The target is a cyanovirin-N domain-containing protein from Aspergillus, and the sequence used may be just one domain of it. The site is mostly loops, with exposed nonpolar side chains among charged ones.

Target sequence: MNPKAVNAVLFALCVTRSVSATLFVNFTNYAAEDCAIRYGSSMLVPTYCVNIENFPIKSYGASVSSGECDDSSTSPVLNVFTEAGCNTGLFNTVALSTEPICINDETTVLSVSVACV

The starting design is a 92-residue minibinder: NSMSEIIEDLVIILAGIASGIVPIENEKDLEVIKRKLRKLGVEASDADIEELIRRLGEYVPKNFERERKKKLNDLKIQLARMLGIDPEVVIQ

Folding the sequences together gives this model.
């Protein structure tokens, strides 16, 4: 067995088994409507839950900062919850892309998470 | 939006700035505050807004993000008085 041929096969398998770049979503908090008066930001990854309990959000922004969903048949969404912990109170699901969105808080949003659906 | 809702929105912003939670980053942020004040019939310069923040800050607790709900009505009353608005507008 040619040692170079074995290394080339193993390298080609490693290269063709591309690891999806981790999906990072930028989430930004605003103290006024229409994404005015930024006061904080968070970098979200799938499965992380961010609780929004300490200071009221009047609007929020989100965009894909880098990476992609691990499953190429899925697309990134922001899940918005009226309860802490991202388990109950799902109010809305918002499609994400690299294009920033702005959402006025229609209700008391207490947690957000990113998912691939 | 009612005058009470606009005053509450301003309290959140101005007390957030006074407590150090909300930064003032640019002229656009000040213009948002000016527009809300205009809805109340108040014209304010940048210096007037800085003075409002300083005066309201005298009533803002040091841990405002934890005390916000308890202090909100008192802060609305104080801001209404500073703006020359009848505090009965905000009493709940």
């Amino acid at each position: 067995m040619n040692p170079k041929a074995v290394n080339a096969v193993l390298f080609a398998l490693c290269v063709t088994r591309s690891v999806s770049a981790t999906l990072f979503v930028n989430f930004t908090n605003y103290a006024a409507e229409d994404c005015a008066i930024r006061y904080g930001s968070s970098m979200l990854v799938p499965t992380y839950c961010v609780n929004i309990e300490n200071f009221p959000i009047k609007s929020y922004g989100a965009s894909v900062s880098s990476g992609e969903c691990d499953d190429s048949s899925t697309s990134p969404v922001l899940n918005v919850f009226t309860e802490a912990g991202c388990n109950t109170g799902l109010f809305n699901t918002v499609a994400l892309s690299t294009e920033p969105i702005c959402i006025n808080d229609e209700t008391t949003v207490l947690s957000v998470s990113v998912a691939c659906v | 939006n009612s005058m009470s809702e606009i005053i509450e929105d301003l309290v959140i912003i101005l007390a957030g700035i006074a407590s150090g939670i909300v930064p003032i980053e640019n002229e656009k942020d000040l213009e948002v505050i000016k527009r809300k004040l205009r809805k109340l019939g108040v014209e304010a310069s940048d210096a007037d807004i800085e003075e409002l923040i300083r005066r309201l800050g005298e009533y803002v607790p040091k841990n405002f993000e934890r005390e916000r709900k308890k202090k909100l009505n008192d802060l609305k009353i104080q801001l209404a008085r500073m703006l020359g608005i009848d505090p009965e507008v905000v009493i709940q």

At the outset, the binder rests mainly against the target's Ile37, Tyr39, Phe55 and Pro56, with salt bridges to Glu33, Arg38 and Lys58. Each candidate changes the working design, the best so far, and is compared with it. All structures and effects on binding are computed estimates, and none has been tested by experiment.

## Position 22

Does Val22Glu leave the binder's affinity intact? No, predicted affinity drops sharply, and the change is discarded. The binder's Val22 sits in a loop against the target's Ala31, Tyr39 and Phe55. With glutamate, the model finds no reliable way to dock the binder, probably because burying a charge among these nonpolar groups is costly.

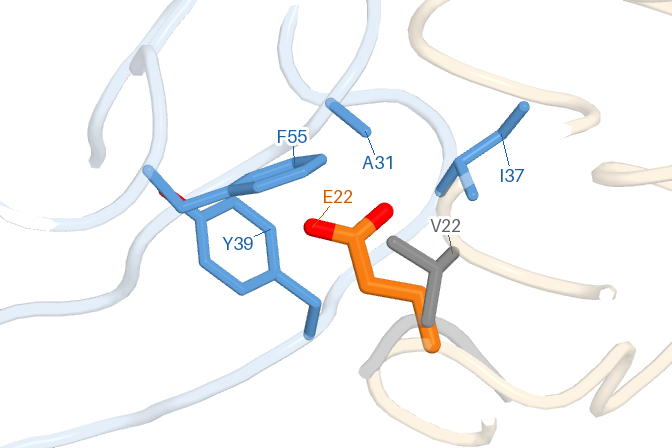
Val22Glu, laid onto the earlier pose, with the old side chain gray, the new one orange and the target's Ala31, Ile37, Tyr39 and Phe55 blue. The close-ups each come from a single predicted structure, whose polar contacts are dashed; only those that persist from model to model count as bonds in the text.

## Positions 22 and 47

Do Val22Ile and Ala47Glu improve complementarity with the target? Yes, predicted binding improves, and both are carried forward. Ile22 keeps the target's Tyr39 and Phe55 but loses Ala31, while position 47, in helix 3, makes no lasting contact before or after. A larger nonpolar residue at 22 is the likelier cause, though the changes are not tested separately.

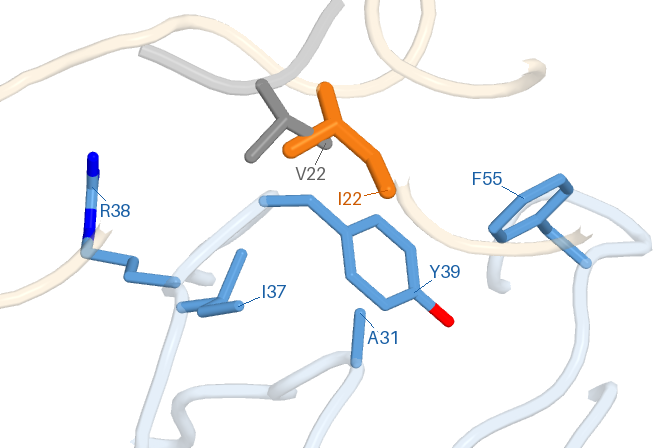
Val22Ile beside the target's Ala31, Ile37, Arg38, Tyr39 and Phe55.

## Positions 21 and 25

Ile21His with Glu25Gln: good idea or bad idea for binding? Bad idea; modeled binding falls steeply, so neither stays. In the binder's loop, His21 still lies against the target's Phe55, but neutral Gln25 gives up the salt bridge to Arg38. The lost charge pair could be responsible, as could a poorly fitting histidine ring.

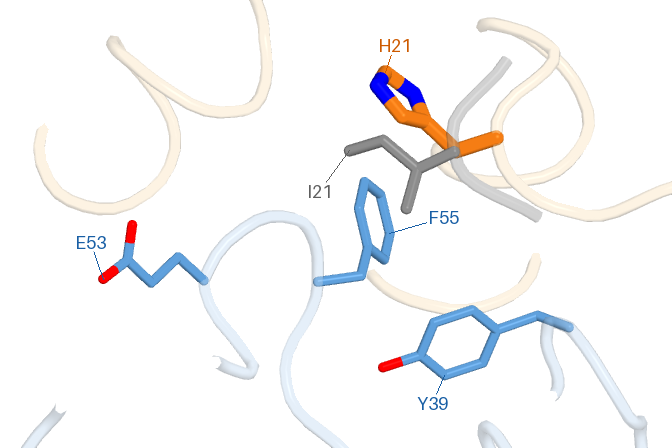
Ile21His near the target's Tyr39, Glu53 and Phe55.

## Positions 65 and 68

Do Glu65Lys and Arg68Tyr leave affinity intact? Predicted affinity actually increases, and both helix 4 changes join the working design. Glu65 sat near the target's like-charged Glu53, whereas Lys65 forms a salt bridge with it and touches Phe55. Tyr68 keeps arginine's contacts with Phe55 and Pro56 and adds Asn54, although the binder's Ile22 loses Phe55. Both relief of repulsion and aromatic packing plausibly help.

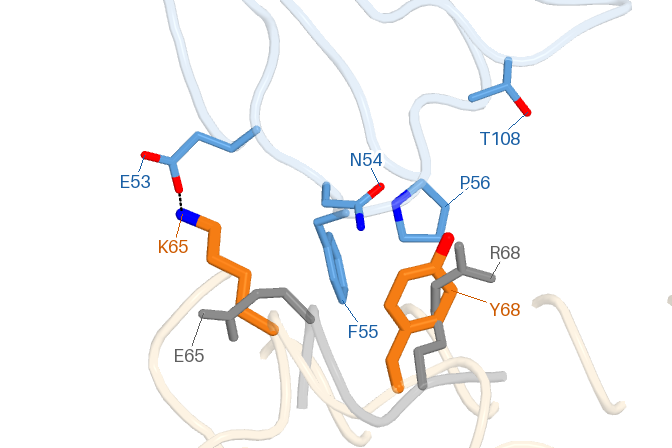
Glu65Lys and Arg68Tyr with the target's Glu53, Asn54, Phe55 and Pro56.

## Position 32

Does Val32Ala improve the fit to the target? No, computed binding worsens, and valine stays. From helix 2, Val32 covers the target's Ala36 and Ile37, while alanine reaches only Ile37. The binder's Pro23 also loses Tyr39. A new hydrogen bond from its Asp29 to the Ile37 backbone apparently cannot make up for the thinner packing.

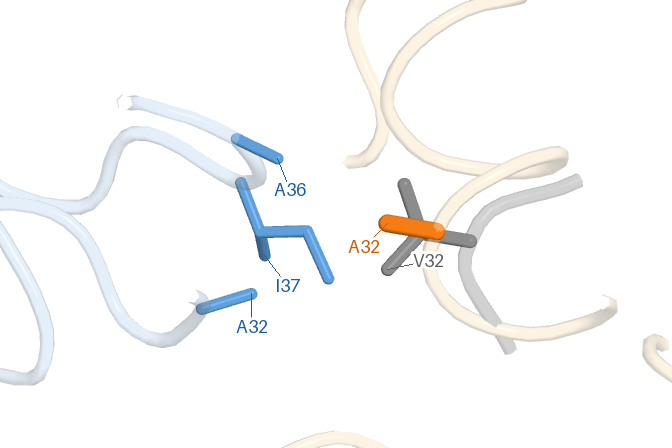
Val32Ala facing the target's Ala32, Ala36 and Ile37.

## Positions 13 and 68

Are Ile13Ala and Tyr68Glu a good idea for binding? No; predicted binding is far weaker, and the pair is dropped. Ile13, in helix 1, rested on the target's Ile37, and Tyr68 on Asn54, Phe55 and Pro56. No trustworthy docked structure emerges for the candidate. Shrinking one nonpolar contact while putting a charge at another may undermine both patches.

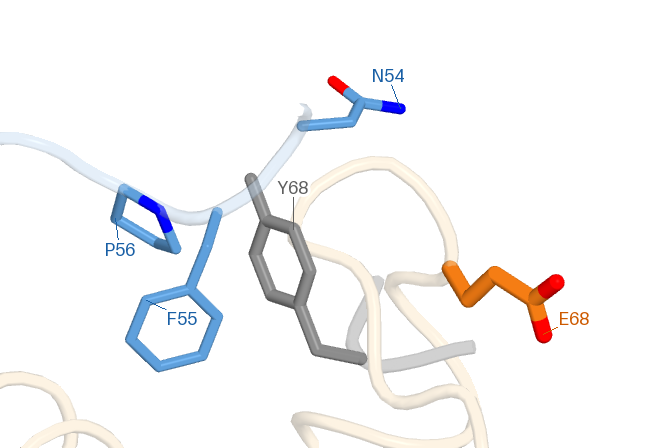
Tyr68Glu, laid onto the earlier pose, by the target's Asn54, Phe55 and Pro56.

## Positions 65 and 68 again

Do Lys65Arg and Tyr68Met preserve affinity? Yes, expected affinity is about the same, and the working design stands. Arg65 keeps the salt bridge to the target's Glu53 but leaves Phe55. Met68 loses Asn54 yet still covers Phe55 and Pro56, which suggests that a long, flexible nonpolar chain can stand in for the ring.

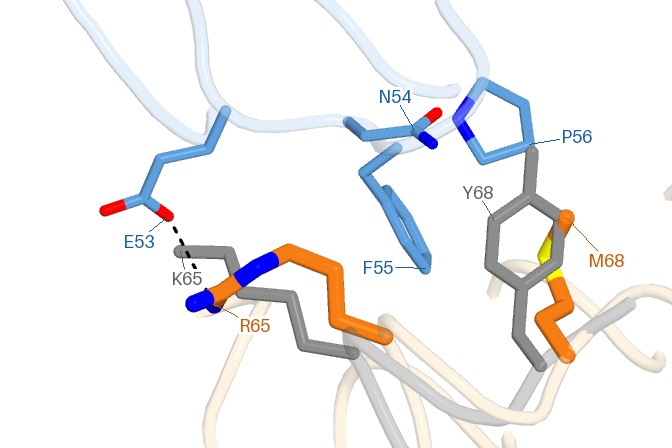
Lys65Arg and Tyr68Met against the target's Glu53, Asn54, Phe55 and Pro56.

## Position 64

Does Phe64Trp improve complementarity? No, modeled binding worsens, so phenylalanine remains. Both rings reach from helix 4 to the target's Phe55, and the contacts do not explain the loss. Tryptophan may simply be too bulky here.

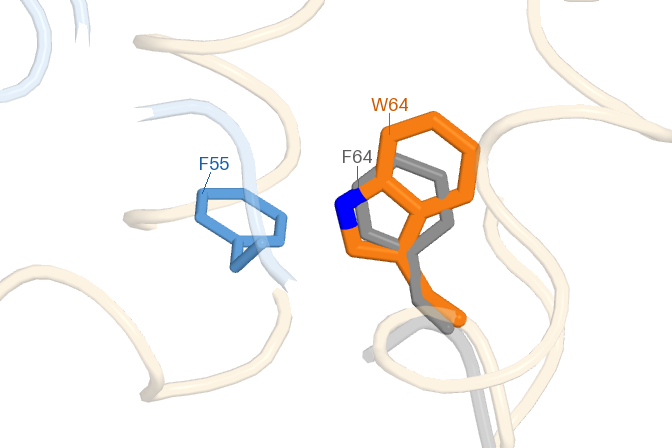
Phe64Trp next to the target's Phe55.

## Positions 13 and 29

Ile13Val with Asp29Leu: good or bad for binding? Bad; predicted binding drops, and both are set aside. Each position touches the target's Ile37 before and after, while the binder's Ile22 trades Tyr39 for Ala31. Valine may cover Ile37 less fully, or leucine may be a poor substitute for helix 2's polar aspartate.

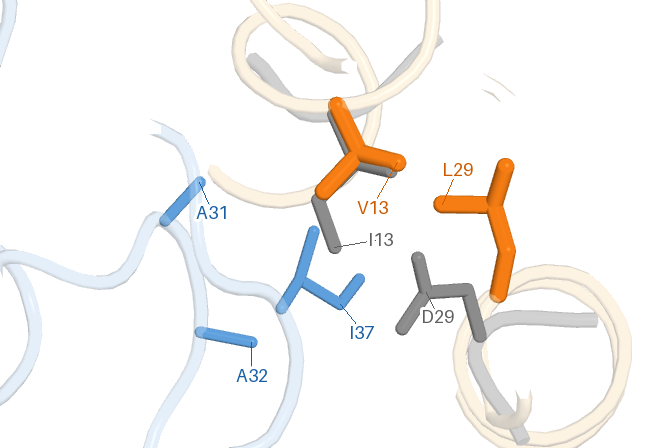
Ile13Val and Asp29Leu around the target's Ala31, Ala32 and Ile37.

## Positions 12 and 21

Do Ile12Val and Ile21Thr leave affinity intact? Yes, computed affinity holds, though without a gain neither is adopted. Val12, in helix 1, still meets the target's Phe55 and Pro56, and Thr21 still meets Phe55. The binder's Asp29 gains a hydrogen bond to the Ile37 backbone. Smaller residues that share isoleucine's branching seem adequate at both positions.

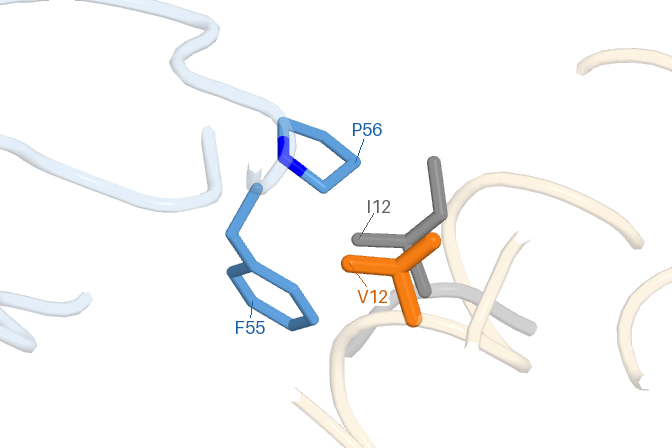
Ile12Val against the target's Phe55 and Pro56.

## Position 23

Does Pro23Val make for a better interface? No, predicted binding is essentially unchanged, and proline stays. This loop residue gives up its contact with the target's Tyr39 and only grazes Arg38, while Asp29 again bonds to the Ile37 backbone. The proline contact appears dispensable, or else the new bond offsets its loss.

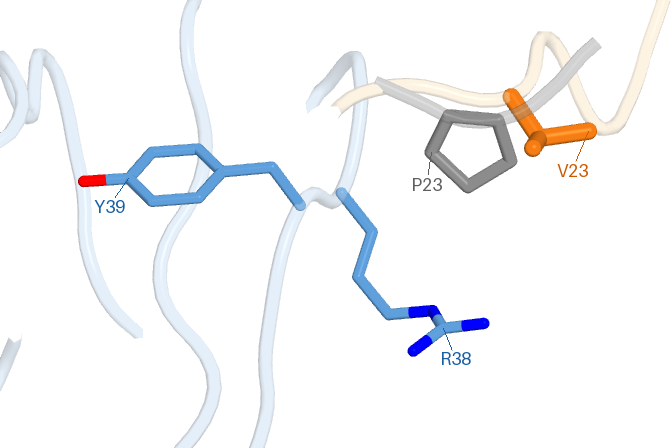
Pro23Val near the target's Arg38 and Tyr39.

## Positions 12 and 68

Is Ile12Phe with Tyr68Gly a good idea? No; modeled binding drops, and neither is kept. Phe12 touches the target's Pro56 but no longer Phe55, Gly68 makes no lasting contact, and Lys65 loses its salt bridge. The binder's Ile22 regains Phe55 and its Lys69 hydrogen-bonds to Asn54, but these seem too little to replace the lost packing.

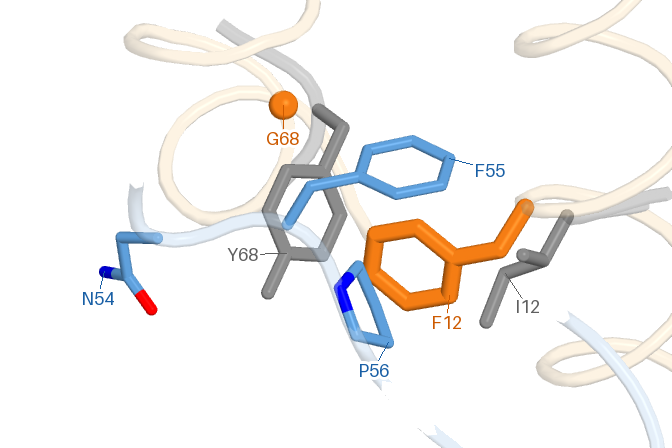
Ile12Phe and Tyr68Gly with the target's Asn54, Phe55 and Pro56.

## Positions 12 and 68 again

Do Ile12Val and Tyr68Ile maintain affinity? No, expected affinity drops, so the working design is retained. Both new residues touch the target's Phe55 and Pro56, and Ile22 regains Phe55, but position 68 loses Asn54. Methionine lost that contact too without evident harm. Since Val12 was tolerated in another pairing, suspicion falls on isoleucine's short, branched shape at 68.

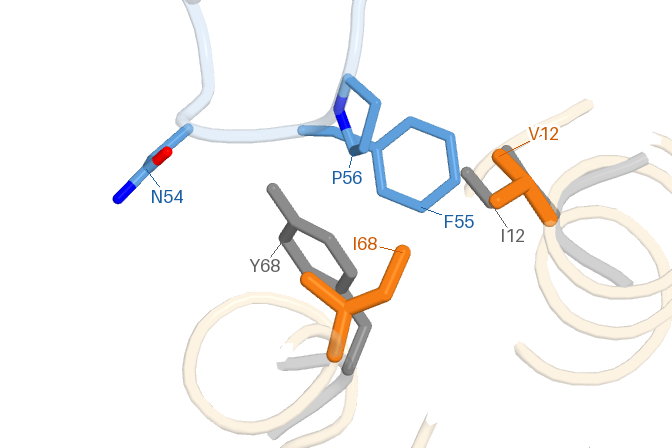
Ile12Val and Tyr68Ile beside the target's Asn54, Phe55 and Pro56.

## Positions 19 and 65

Do Ser19Ala and Lys65Ser improve complementarity? No, computed binding stays about level, and they are not carried forward. Position 19, in helix 1, has no lasting target contact either way. Ser65 loses the salt bridge to the target's Glu53 and merely brushes Asn54 and Phe55, while Ile22 regains Phe55. Avoiding a negative charge at 65 may therefore matter more than supplying a positive one.

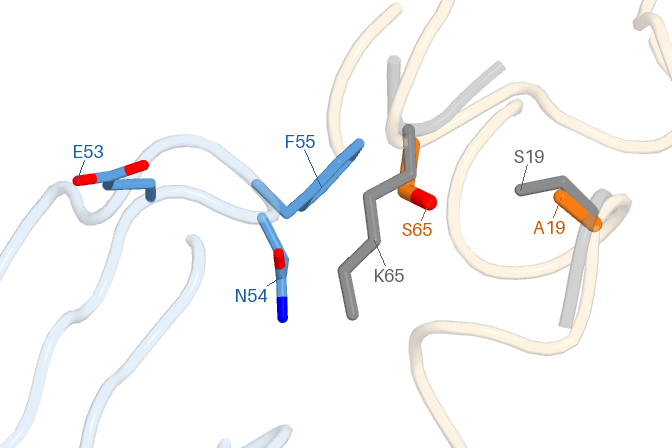
Ser19Ala and Lys65Ser, with the target's Glu53, Asn54 and Phe55.

## Positions 9 and 68

Asp9Asn with Tyr68Asn: good idea or bad? Bad idea; predicted binding falls a long way, and both are discarded. In helix 1, Asn9 escapes the target's like-charged Glu33 and bonds to the Ala31 backbone, but forfeits the salt bridge to Lys58. Asn68 loses all of tyrosine's contacts, and the binder's Lys65 leaves Glu53. These losses probably outweigh new packing by its Ile22 and Arg66, though neither change can be singled out.

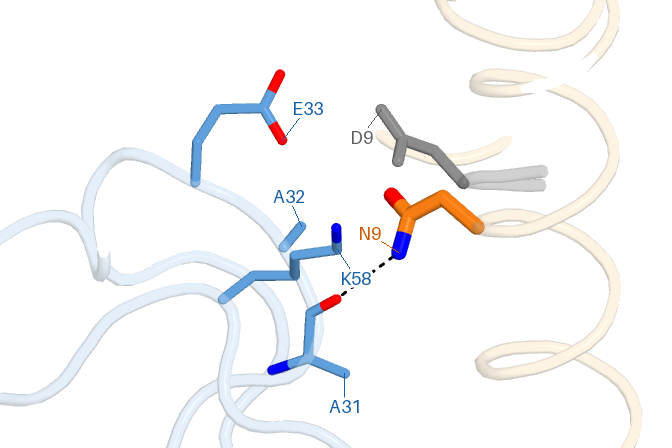
Asp9Asn among the target's Ala31, Ala32, Glu33 and Lys58.

## Position 22 again

Does Ile22Leu leave affinity intact? Predicted affinity in fact rises, and this candidate becomes the working design. Ile22 touched only the target's Tyr39, whereas Leu22 reaches Ala31, Ile37, Tyr39 and Phe55. The binder's Lys28 also gains hydrogen bonds to the backbone of Asp34 and Cys35, while its Pro23 and Phe64 lose their contacts. Leucine branches farther from the backbone, which likely lets it fill this nonpolar hollow better.

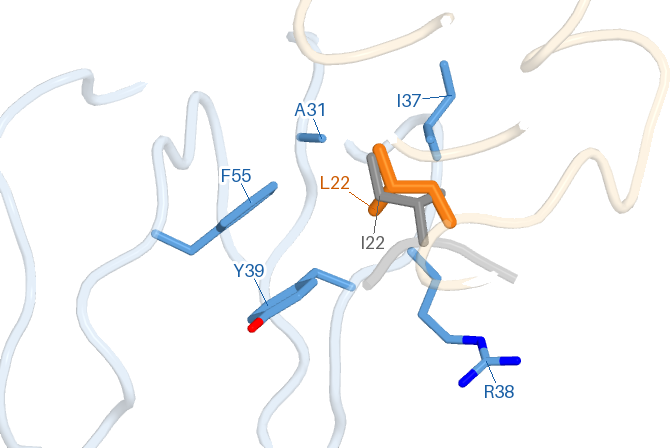
Ile22Leu among the target's Ala31, Ile37, Arg38, Tyr39 and Phe55.

## The resulting design

The best design overall carries Val22Leu, Ala47Glu, Glu65Lys and Arg68Tyr. It is predicted to bind far better than the starting design, and its interface is modeled with confidence.

Final sequence: NSMSEIIEDLVIILAGIASGILPIENEKDLEVIKRKLRKLGVEASDEDIEELIRRLGEYVPKNFKREYKKKLNDLKIQLARMLGIDPEVVIQ

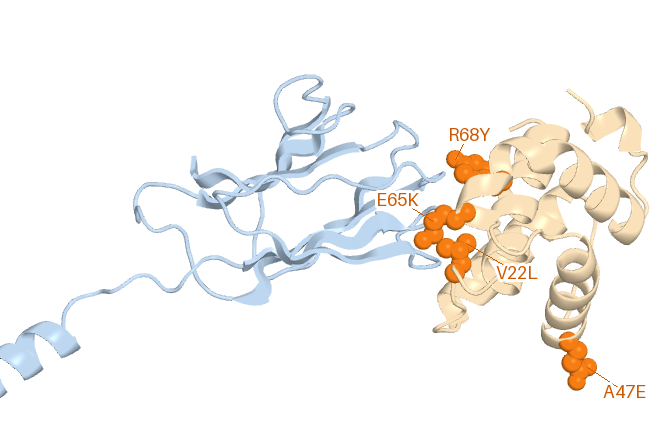
The whole final complex, with the target pale blue, the binder pale orange and side chains that differ from the start as orange spheres.

## What this target wants

The predictions favor nonpolar cover for the target's Ile37, Tyr39, Phe55 and Pro56. Leucine at binder position 22 reaches the first three, Ile13 and Val32 rest on Ile37, and Tyr68 lies over Phe55 and Pro56, where methionine also seems to serve. Medium or small branched residues suit 12 and 21.

Around this core, the favored design pairs its Asp9 with the target's Lys58, Glu25 with Arg38, Arg35 with Glu33 and Asp34, and Lys36 with Glu33, though no bridge is tested alone. Position 65, near the target's Glu53, accepts lysine, arginine or serine.

The clearest things to avoid are glutamate at 22, alanine at 32 and tryptophan at 64. On evidence from paired changes only, the predictions also disfavor shrinking Ile13, neutralizing Asp9 or Glu25, keeping an acid at 65, and placing a short or acidic side chain at 68.